Design review: a minibinder against a putative Desulfosporosinus hydrolase

The starting design is a 64-residue minibinder with three helices, modelled against a putative metal-dependent hydrolase from Desulfosporosinus. It sits on the target mainly through the loop after its first helix and the beginning of its second.

Target sequence, possibly one domain of the protein: MDKIRYPIGQFNMSEDVGVEEIKDLITQIENLPHKLANSVGDLSIEQLDSSYREGGWTIRQVVHHIADTYINLHIRIRLAITEDKPTIKLFNQELWAELPDAQTLPVGISLNLIESLNIRLVTLIKSLSHSELNRQFRHPEAGDLNLKKAIGLYAWHGNHHLAHILNFRKSIGL

Starting binder: MEELKKEIRELLDEGDFEHDIDLAAFPGFHGMNPDNMADSDDPEESKKQMKKFIEILRRRLAER

A model of the two together, with the target as the first chain:
């Protein structure tokens, strides 16, 4: 397994995830903005524009990408609650990371965005009944995903990219 | 089965797929990682899923 690309392993979630596991995933999502801010807050401009691995994105791109993913989660959850198994649109994550804002804006802009998105997400997710957590959206490639699995996927993804940043820090003596 | 696993490994090494949250959602993606693959109760369904995954990876590489 490539520990540089998958420092916390690949996403894997049991079908029989219970209430305590969901609470833990919600806590991970809730804590992510603070952890991200701490992981990049002392990095120089040159360090933010360094790649977390040879051929990978810069730290700056990673932070803005995490914001992009949580924008999409925000939409996907609301669609699944308000519509009957809607098909969601995929986004080209490589091309989005190449856009000028992802390459140049201060990370603080996306750190603030992630924090605000996650406050709303956590508030909404905590209000959902068991029935609502089992509502689905249709992913064009992955098939139907229920909201429990979406919560798990996005908690993993946030921590996955946080681990990229933390490993970069280690690689430069931080 | 082993030929498909080798192809998946080579494609995963060629691209930057760890960036892509939607690929992480692919059914059995954990099982598509050659390091995590176990014997399947349905080898023909497993081959079908591997071929679908290979097609997706090749399309993403072509669209870069």
């Amino acid at each position: 397994m490539d520990k540089i690309r998958y420092p916390i392993g690949q996403f894997n979630m049991s079908e029989d995830v219970g209430v305590e596991e969901i609470k833990d995933l919600i806590t991970q999502i809730e804590n992510l903005p603070h952890k991200l801010a701490n992981s990049v807050g002392d990095l120089s401009i040159e360090q933010l524009d360094s790649s977390y691995r040879e051929g990978g994105w810069t730290i700056r791109q990673v932070v803005h990408h995490i914001a992009d993913t949580y924008i999409n989660l925000h939409i996907r959850i609301r669609l699944a609650i308000t519509e009957d198994k809607p098909t969601i649109k995929l986004f080209n994550q490589e091309l989005w990371a190449e856009l000028p804002d992802a390459q140049t804006l201060p990370v603080g802009i996306s750190l603030n965005l992630i924090e605000s998105l996650n406050i709303r997400l956590v508030t909404l997710i905590k209000s959902l009944s068991h029935s609502e957590l089992n509502r689905q959206f249709r992913h064009p490639e992955a098939g139907d995903l229920n909201l429990k699995k979406a919560i798990g996927l996005y908690a993993w993804h946030g921590n996955h990219h946080l681990a990229h940043i933390l490993n970069f820090r280690k690689s430069i003596g931080l | 089965m082993e030929e498909l696993k080798k192809e998946i490994r080579e494609l995963l090494d060629e691209g930057d797929f760890e960036h892509d949250i939607d690929l992480a959602a692919f059914p059995g993606f954990h099982g598509m990682n050659p390091d995590n693959m176990a014997d399947s109760d349905d080898p023909e369904e497993s081959k079908k899923q591997m071929k679908k995954f290979i097609e997706i990876l090749r399309r993403r590489l072509a669209e870069r």

In that loop, binder E18 forms salt bridges with target R5 and R53, binder D16 also pairs with R53, and binder H19 lies among target Y52, W57 and E94. On the second helix, binder I21 and A24 cover a patch around target L153 and W156, while binder D22 pairs with target R76. The binder's third helix brings I56, R59 and R60 to target E141.

All structures and binding changes here are computed predictions, and none is measured. Each candidate is made from the best design so far, called the reference, and compared with it. The starting design is the first reference.

1. According to the prediction, D35->Y makes the binder no better or worse at holding the target. Neither aspartate nor tyrosine finds a lasting partner from this loop position. Elsewhere, binder H19 gains a backbone hydrogen bond to target H157 and gives up some contact with target G56, W57 and E94. The mutation is not kept.

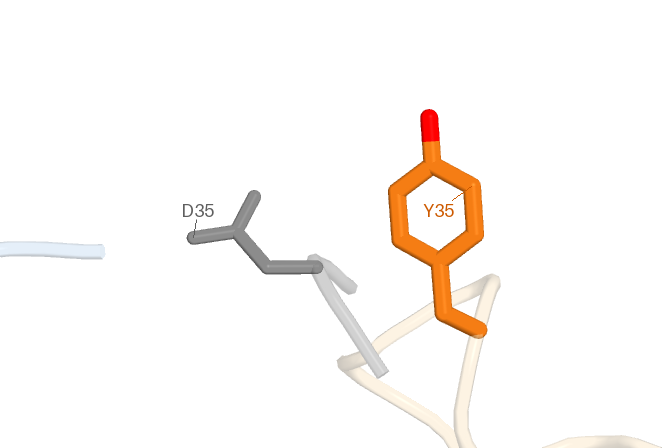
D35->Y, with the old binder laid onto the new pose, the old side chain gray and the new one orange; target residues, blue in close-ups, are too distant to appear. The close-ups each come from a single predicted structure, whose polar contacts are dashed; the description keeps to bonds found in a majority of the models.

2. If you make D22->Y, predicted binding goes down. On the second helix, the aspartate forms a salt bridge with target R76 and a hydrogen bond with target H139. The tyrosine candidate cannot be placed reliably, so its contacts are unknown, but a bulky neutral ring probably suits this charged site poorly. D22 stays.

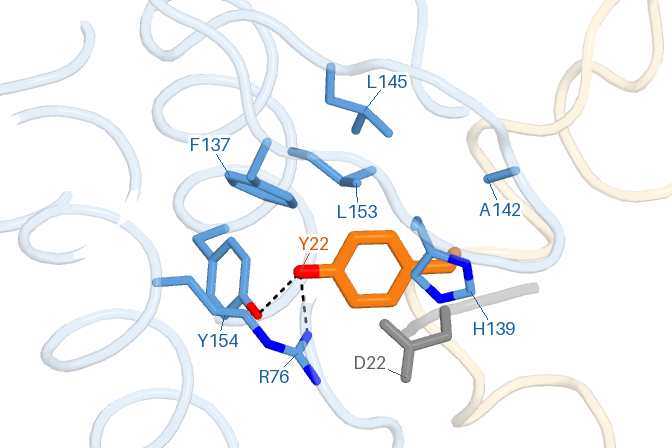
D22->Y, with target residues including R76, H139 and Y154.

3. I'd call F26->Y neutral for predicted binding. The phenylalanine, on the second helix, only grazes target E141 and A142. Tyrosine settles against E141, and binder E18 adds a backbone hydrogen bond to target Y6. The extra contact brings no clear benefit, and the reference is unchanged.

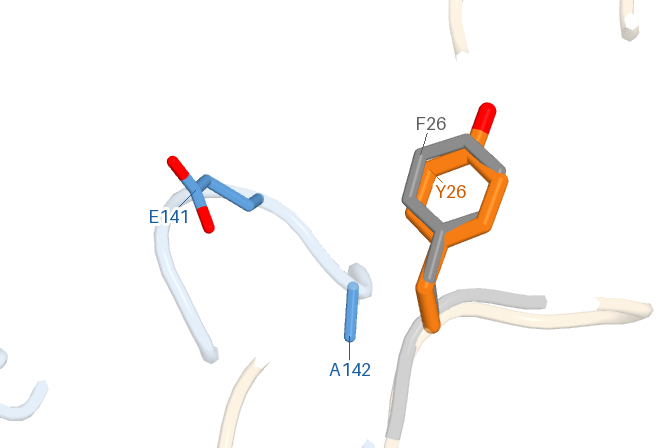
F26->Y beside target E141 and A142.

4. After H19->D, modelled binding deteriorates. The loop histidine both rests against and hydrogen bonds to target Y52, W57 and E94, whereas the aspartate candidate has no dependable pose. Losing the ring and bringing a negative charge near E94 are both plausible costs. The reference keeps H19.

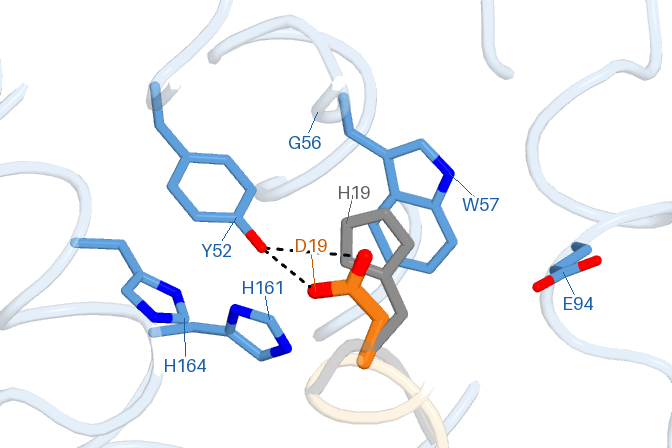
H19->D, with target residues including Y52, W57 and E94.

5. Predicted binding after H19->K: reduced. Lysine might seem a natural partner for target E94, but the model finds no convincing placement for this candidate, and it is dropped. Since either charge does worse here, the site probably depends on histidine's flat shape and hydrogen bonding beside target Y52 and W57.

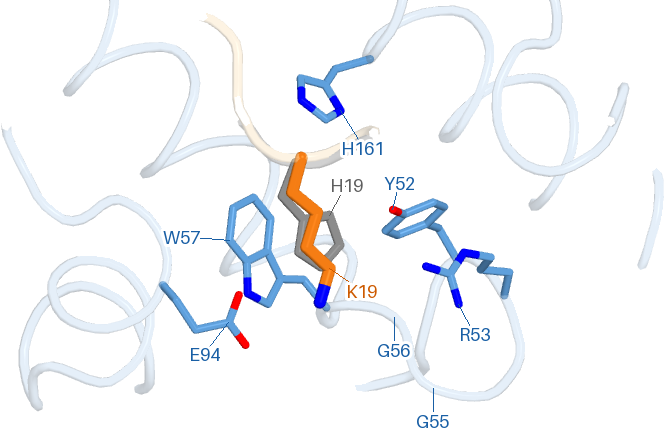
H19->K, with target residues including Y52, R53, W57 and E94.

6. The model has F29->M leaving the binder's hold on the target about the same. The phenylalanine on the second helix leans on target Q10, while methionine makes no persistent contact. Binder H19 also loses some contact with target G56, W57 and E94. These losses appear tolerable, but nothing is gained, so F29 stays.

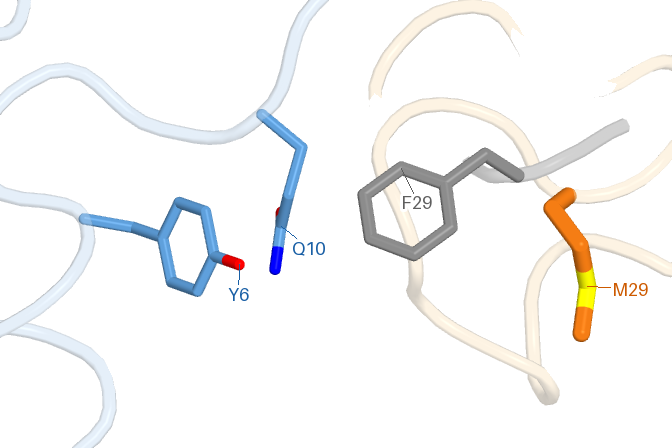
F29->M near target Y6 and Q10.

7. If you make E18->R, expected binding falls. The loop glutamate pairs with target R5 and R53, hydrogen bonds to target Y52 and lies against target Y6. The arginine candidate has no trustworthy pose and is set aside. A likely reason is that it removes the carboxylate and puts a positive charge beside two others.

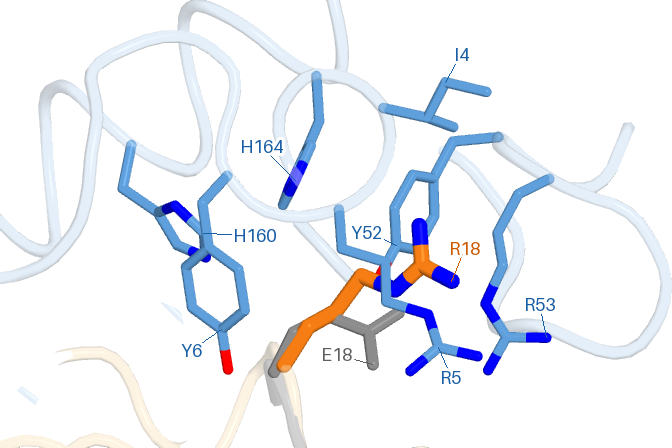
E18->R, with target residues including R5, Y6, Y52 and R53.

8. I'd call H19->G a loser for predicted binding. Glycine removes the side chain that meets target Y52, W57 and E94, and the binder's placement becomes uncertain. Because glycine adds neither bulk nor charge, the result suggests that the histidine itself contributes something that all three replacements lack. H19 remains.

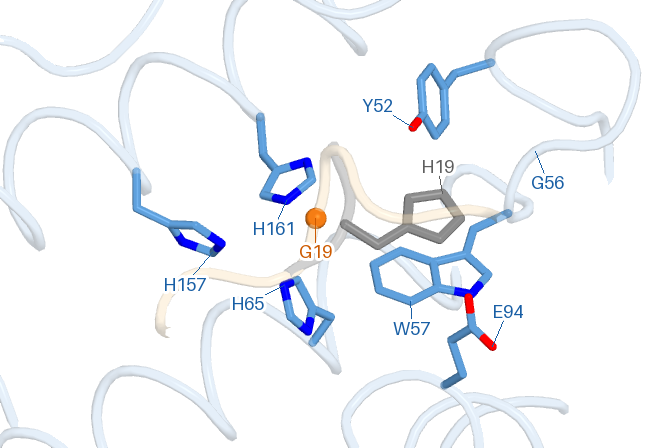
H19->G, with target residues including Y52, W57, H65 and E94.

9. With E18->L, computed binding weakens. Leucine offers a nonpolar surface, but it cannot reproduce glutamate's salt bridges to target R5 and R53 or its hydrogen bond to target Y52. No reliable pose emerges. Avoiding charge repulsion is apparently not enough at this position, and E18 stays.

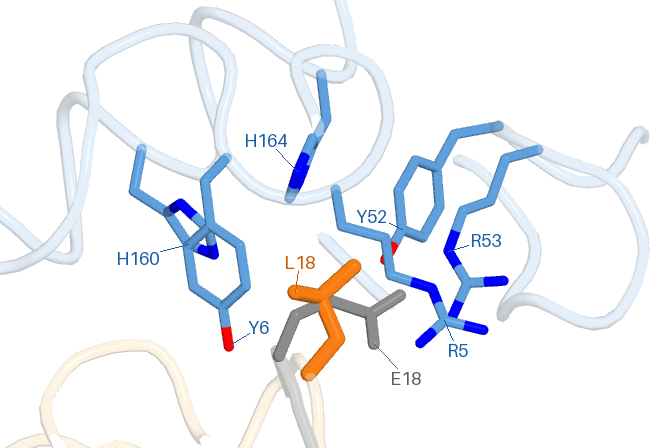
E18->L, with target residues including R5, Y52 and R53.

10. Predicted binding after D16->G: improved. The loop aspartate pairs with target R53 but also sits near the like charge of target E94. Glycine only brushes target R5 and R53. Binder H19 gains a backbone hydrogen bond to target H157 and loses contact with target G56, while target R5 loses its salt bridge with binder E18 and its backbone hydrogen bond with binder G15. Relief of repulsion, or a more pliable loop, may outweigh those losses. This candidate becomes the reference.

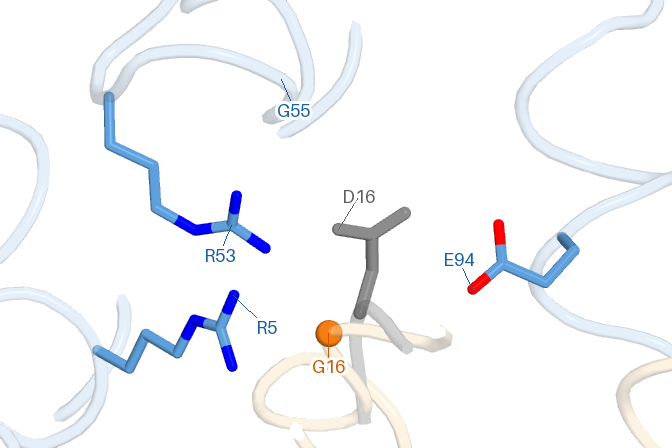
D16->G with target R5, R53, G55 and E94.

11. According to the prediction, E18->M makes the binder far worse at holding the target. In the new reference, the glutamate still pairs with target R53 and hydrogen bonds to target Y52. Methionine has similar reach but no charge, and the model cannot settle on a pose. This again points to the carboxylate, and the mutation is discarded.

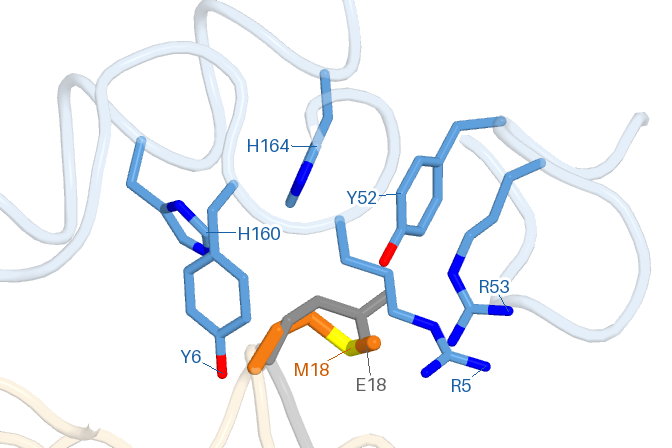
E18->M, with target residues including Y6, Y52 and R53.

12. If you make E63->D, predicted binding stays put. At the end of the third helix, either acid only skims target N92 and L95. Shortening a side chain so loosely involved would be expected to matter little. The reference keeps E63.

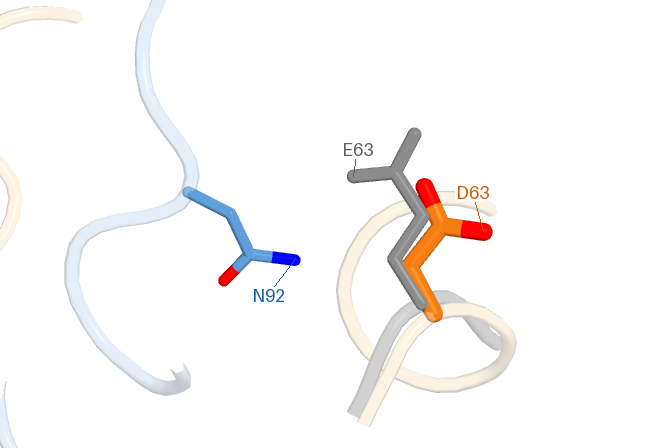
E63->D near target N92.

13. I'd call E18->A a loss for modelled binding. Alanine lacks the group that engages target Y52 and R53, and the resulting pose is too uncertain to interpret. Small, branched, flexible and positive replacements all fall short, most simply because none is an acid. E18 is retained.

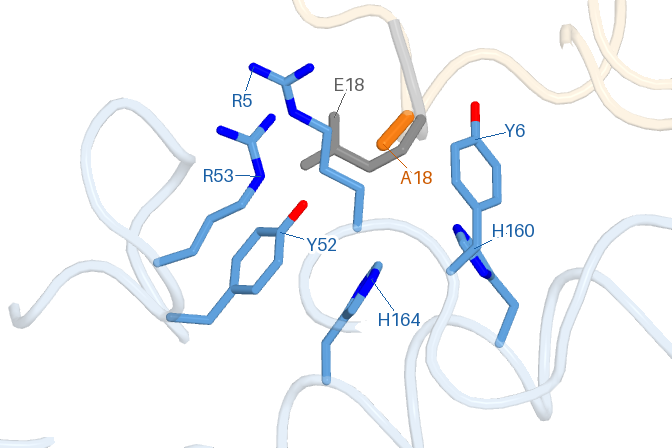
E18->A, with target residues including Y52, R53 and H160.

14. After G31->N, predicted binding improves greatly. The glycine, in the loop after the second helix, hardly reaches target Q10, and asparagine has no stable target contact, so direct contacts do not explain the gain. Elsewhere, binder I21 now meets target T69 and F91, and binder F29 meets target Y6. Asparagine allows fewer backbone shapes than glycine and may help seat the neighbouring helix. The candidate becomes the reference, carrying G16 and N31.

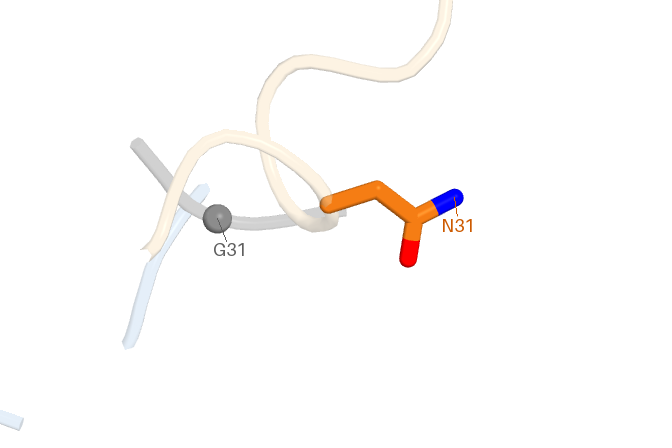
G31->N, with the old binder laid onto the new pose and no target residue near enough to draw.

15. Computed binding after P27->R: improved. The proline on the second helix rests on target A142, whereas arginine hydrogen bonds to target Y6 and Q10 and lies along Q10. Binder D22 gains a hydrogen bond to target Q93, and binder A25 and F26 meet target L153 and E141, respectively. Binder I21 leaves target T69 and F91, and binder L12 loses a backbone hydrogen bond to target R5. The new polar contacts may help, as may removing proline from a helix. R27 joins G16 and N31 in the reference.

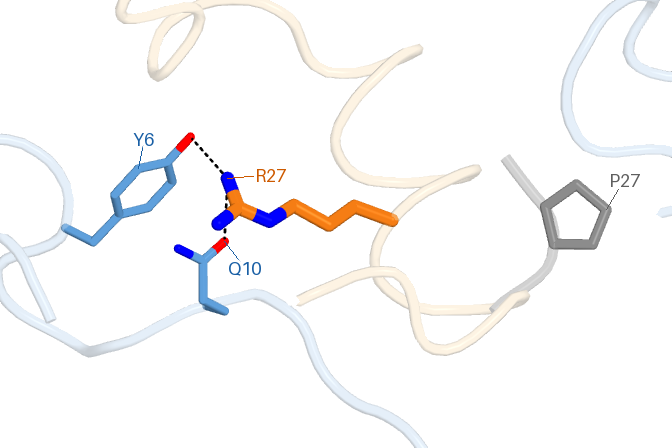
P27->R with target Y6 and Q10, the old binder laid onto the new pose.

16. The prediction is that G16->H makes the binder worse at holding the target. Like glycine, histidine makes only glancing contact, here with target R53, G55, G56 and E94. Binder L12 regains its backbone hydrogen bond to target R5, while binder F29 comes away from target M13. With glycine ahead of both aspartate and histidine, small size or backbone freedom seems a better explanation than charge alone. G16 stays.

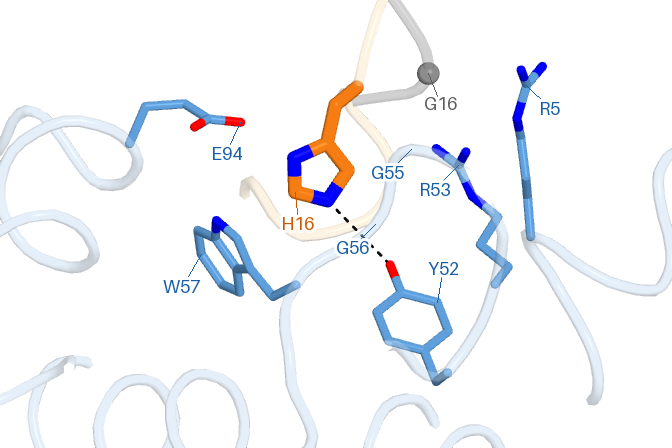
G16->H, with target residues including R53, G55, G56 and E94.

17. If you make A24->Y, predicted binding drops sharply. The alanine on the second helix sits against target W156, and tyrosine extends that contact to target Y6 and L153. Binder D20 also gains contact with target Q93. However, binder D22 loses its contact with target L90 and its hydrogen bond to Q93, and binder A25 leaves L153. The large ring probably disturbs the seating of the helix, costing more than it adds. A24 is kept.

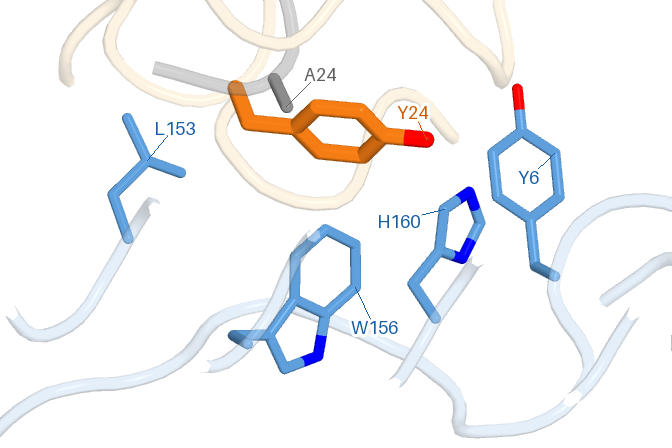
A24->Y with target Y6, L153, W156 and H160.

18. I'd call D22->E neutral for expected binding. Glutamate preserves the salt bridge to target R76, the hydrogen bond to target H139 and the contact with target L90, though not the hydrogen bond to target Q93. Binder N33 gains a hydrogen bond to target Q10, while binder A25 and R64 no longer lie against target L153 and E94, respectively. Set beside the tyrosine result, this suggests that charge matters more than exact length. The reference keeps D22.

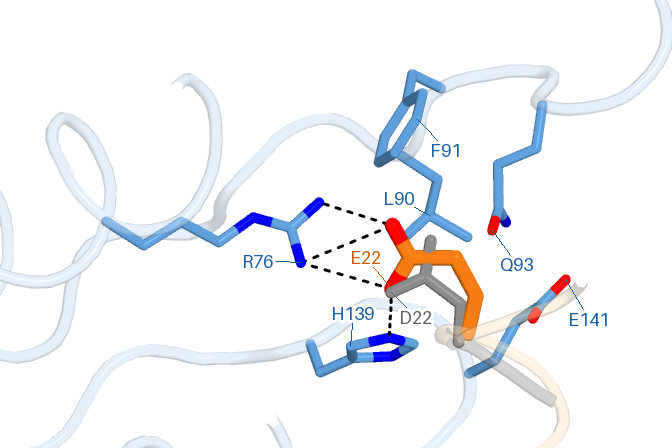
D22->E, with target residues including R76, L90, Q93 and H139.

19. After E63->R, modelled binding remains comparable. Arginine lies against target N92, which glutamate scarcely reaches, but binder R59 loses its salt bridge to target E141. The changes may offset each other, or this peripheral position may simply count for little. The mutation is not carried forward.

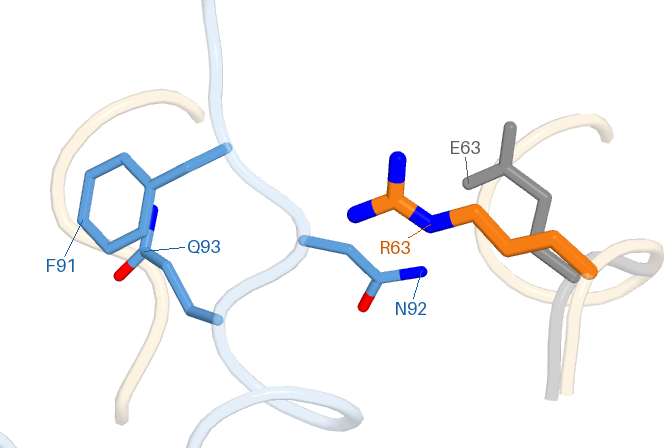
E63->R with target F91, N92 and Q93.

The best design overall is candidate 15, which combines D16->G, G31->N and P27->R. It is predicted to bind far better than the starting design, and its interface is modelled with confidence.

Final binder: MEELKKEIRELLDEGGFEHDIDLAAFRGFHNMNPDNMADSDDPEESKKQMKKFIEILRRRLAER

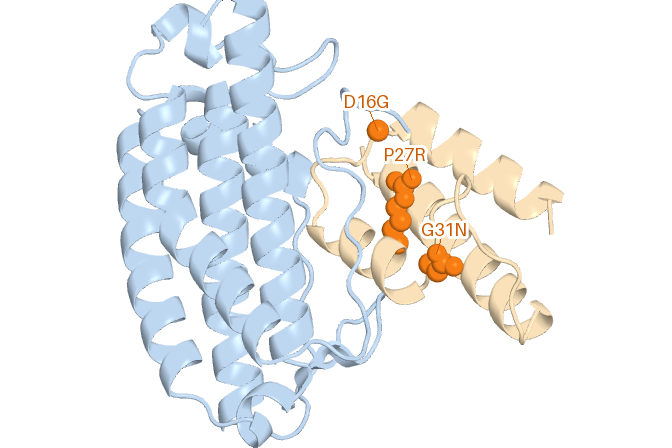
The whole final complex, with the target pale blue, the binder pale orange and the side chains that differ from the start as orange spheres.

Against this target, the predictions favor an interface built around binder positions 18 to 24. Position 18 calls for glutamate, facing target R53 and Y52. Position 19 calls for histidine, against target W57 and E94. Position 22 takes either acid to engage target R76 and H139. Binder I21 supplies a nonpolar contact with target L153, Y154 and H157, although no candidate tests it, and position 24 does much better with a small alanine than with tyrosine against target W156.

Around that core, the predictions favor glycine at binder position 16, asparagine at 31 despite its lack of a steady partner, and arginine at 27 to reach target Y6 and Q10. In the final model, binder F29 lies against target F11, M13, L145 and K149, binder K52, I56, R59 and R60 gather around target E141, and binder R64 pairs with target E94. No mutation isolates the worth of those particular contacts. The substitutions tried at binder positions 26, 29, 35 and 63 make little difference.

The changes to avoid, on these predictions, are removing the acid at binder position 18 or 22, replacing the histidine at 19, and adding bulk at 16 or 24, even when the larger side chain touches more of the target.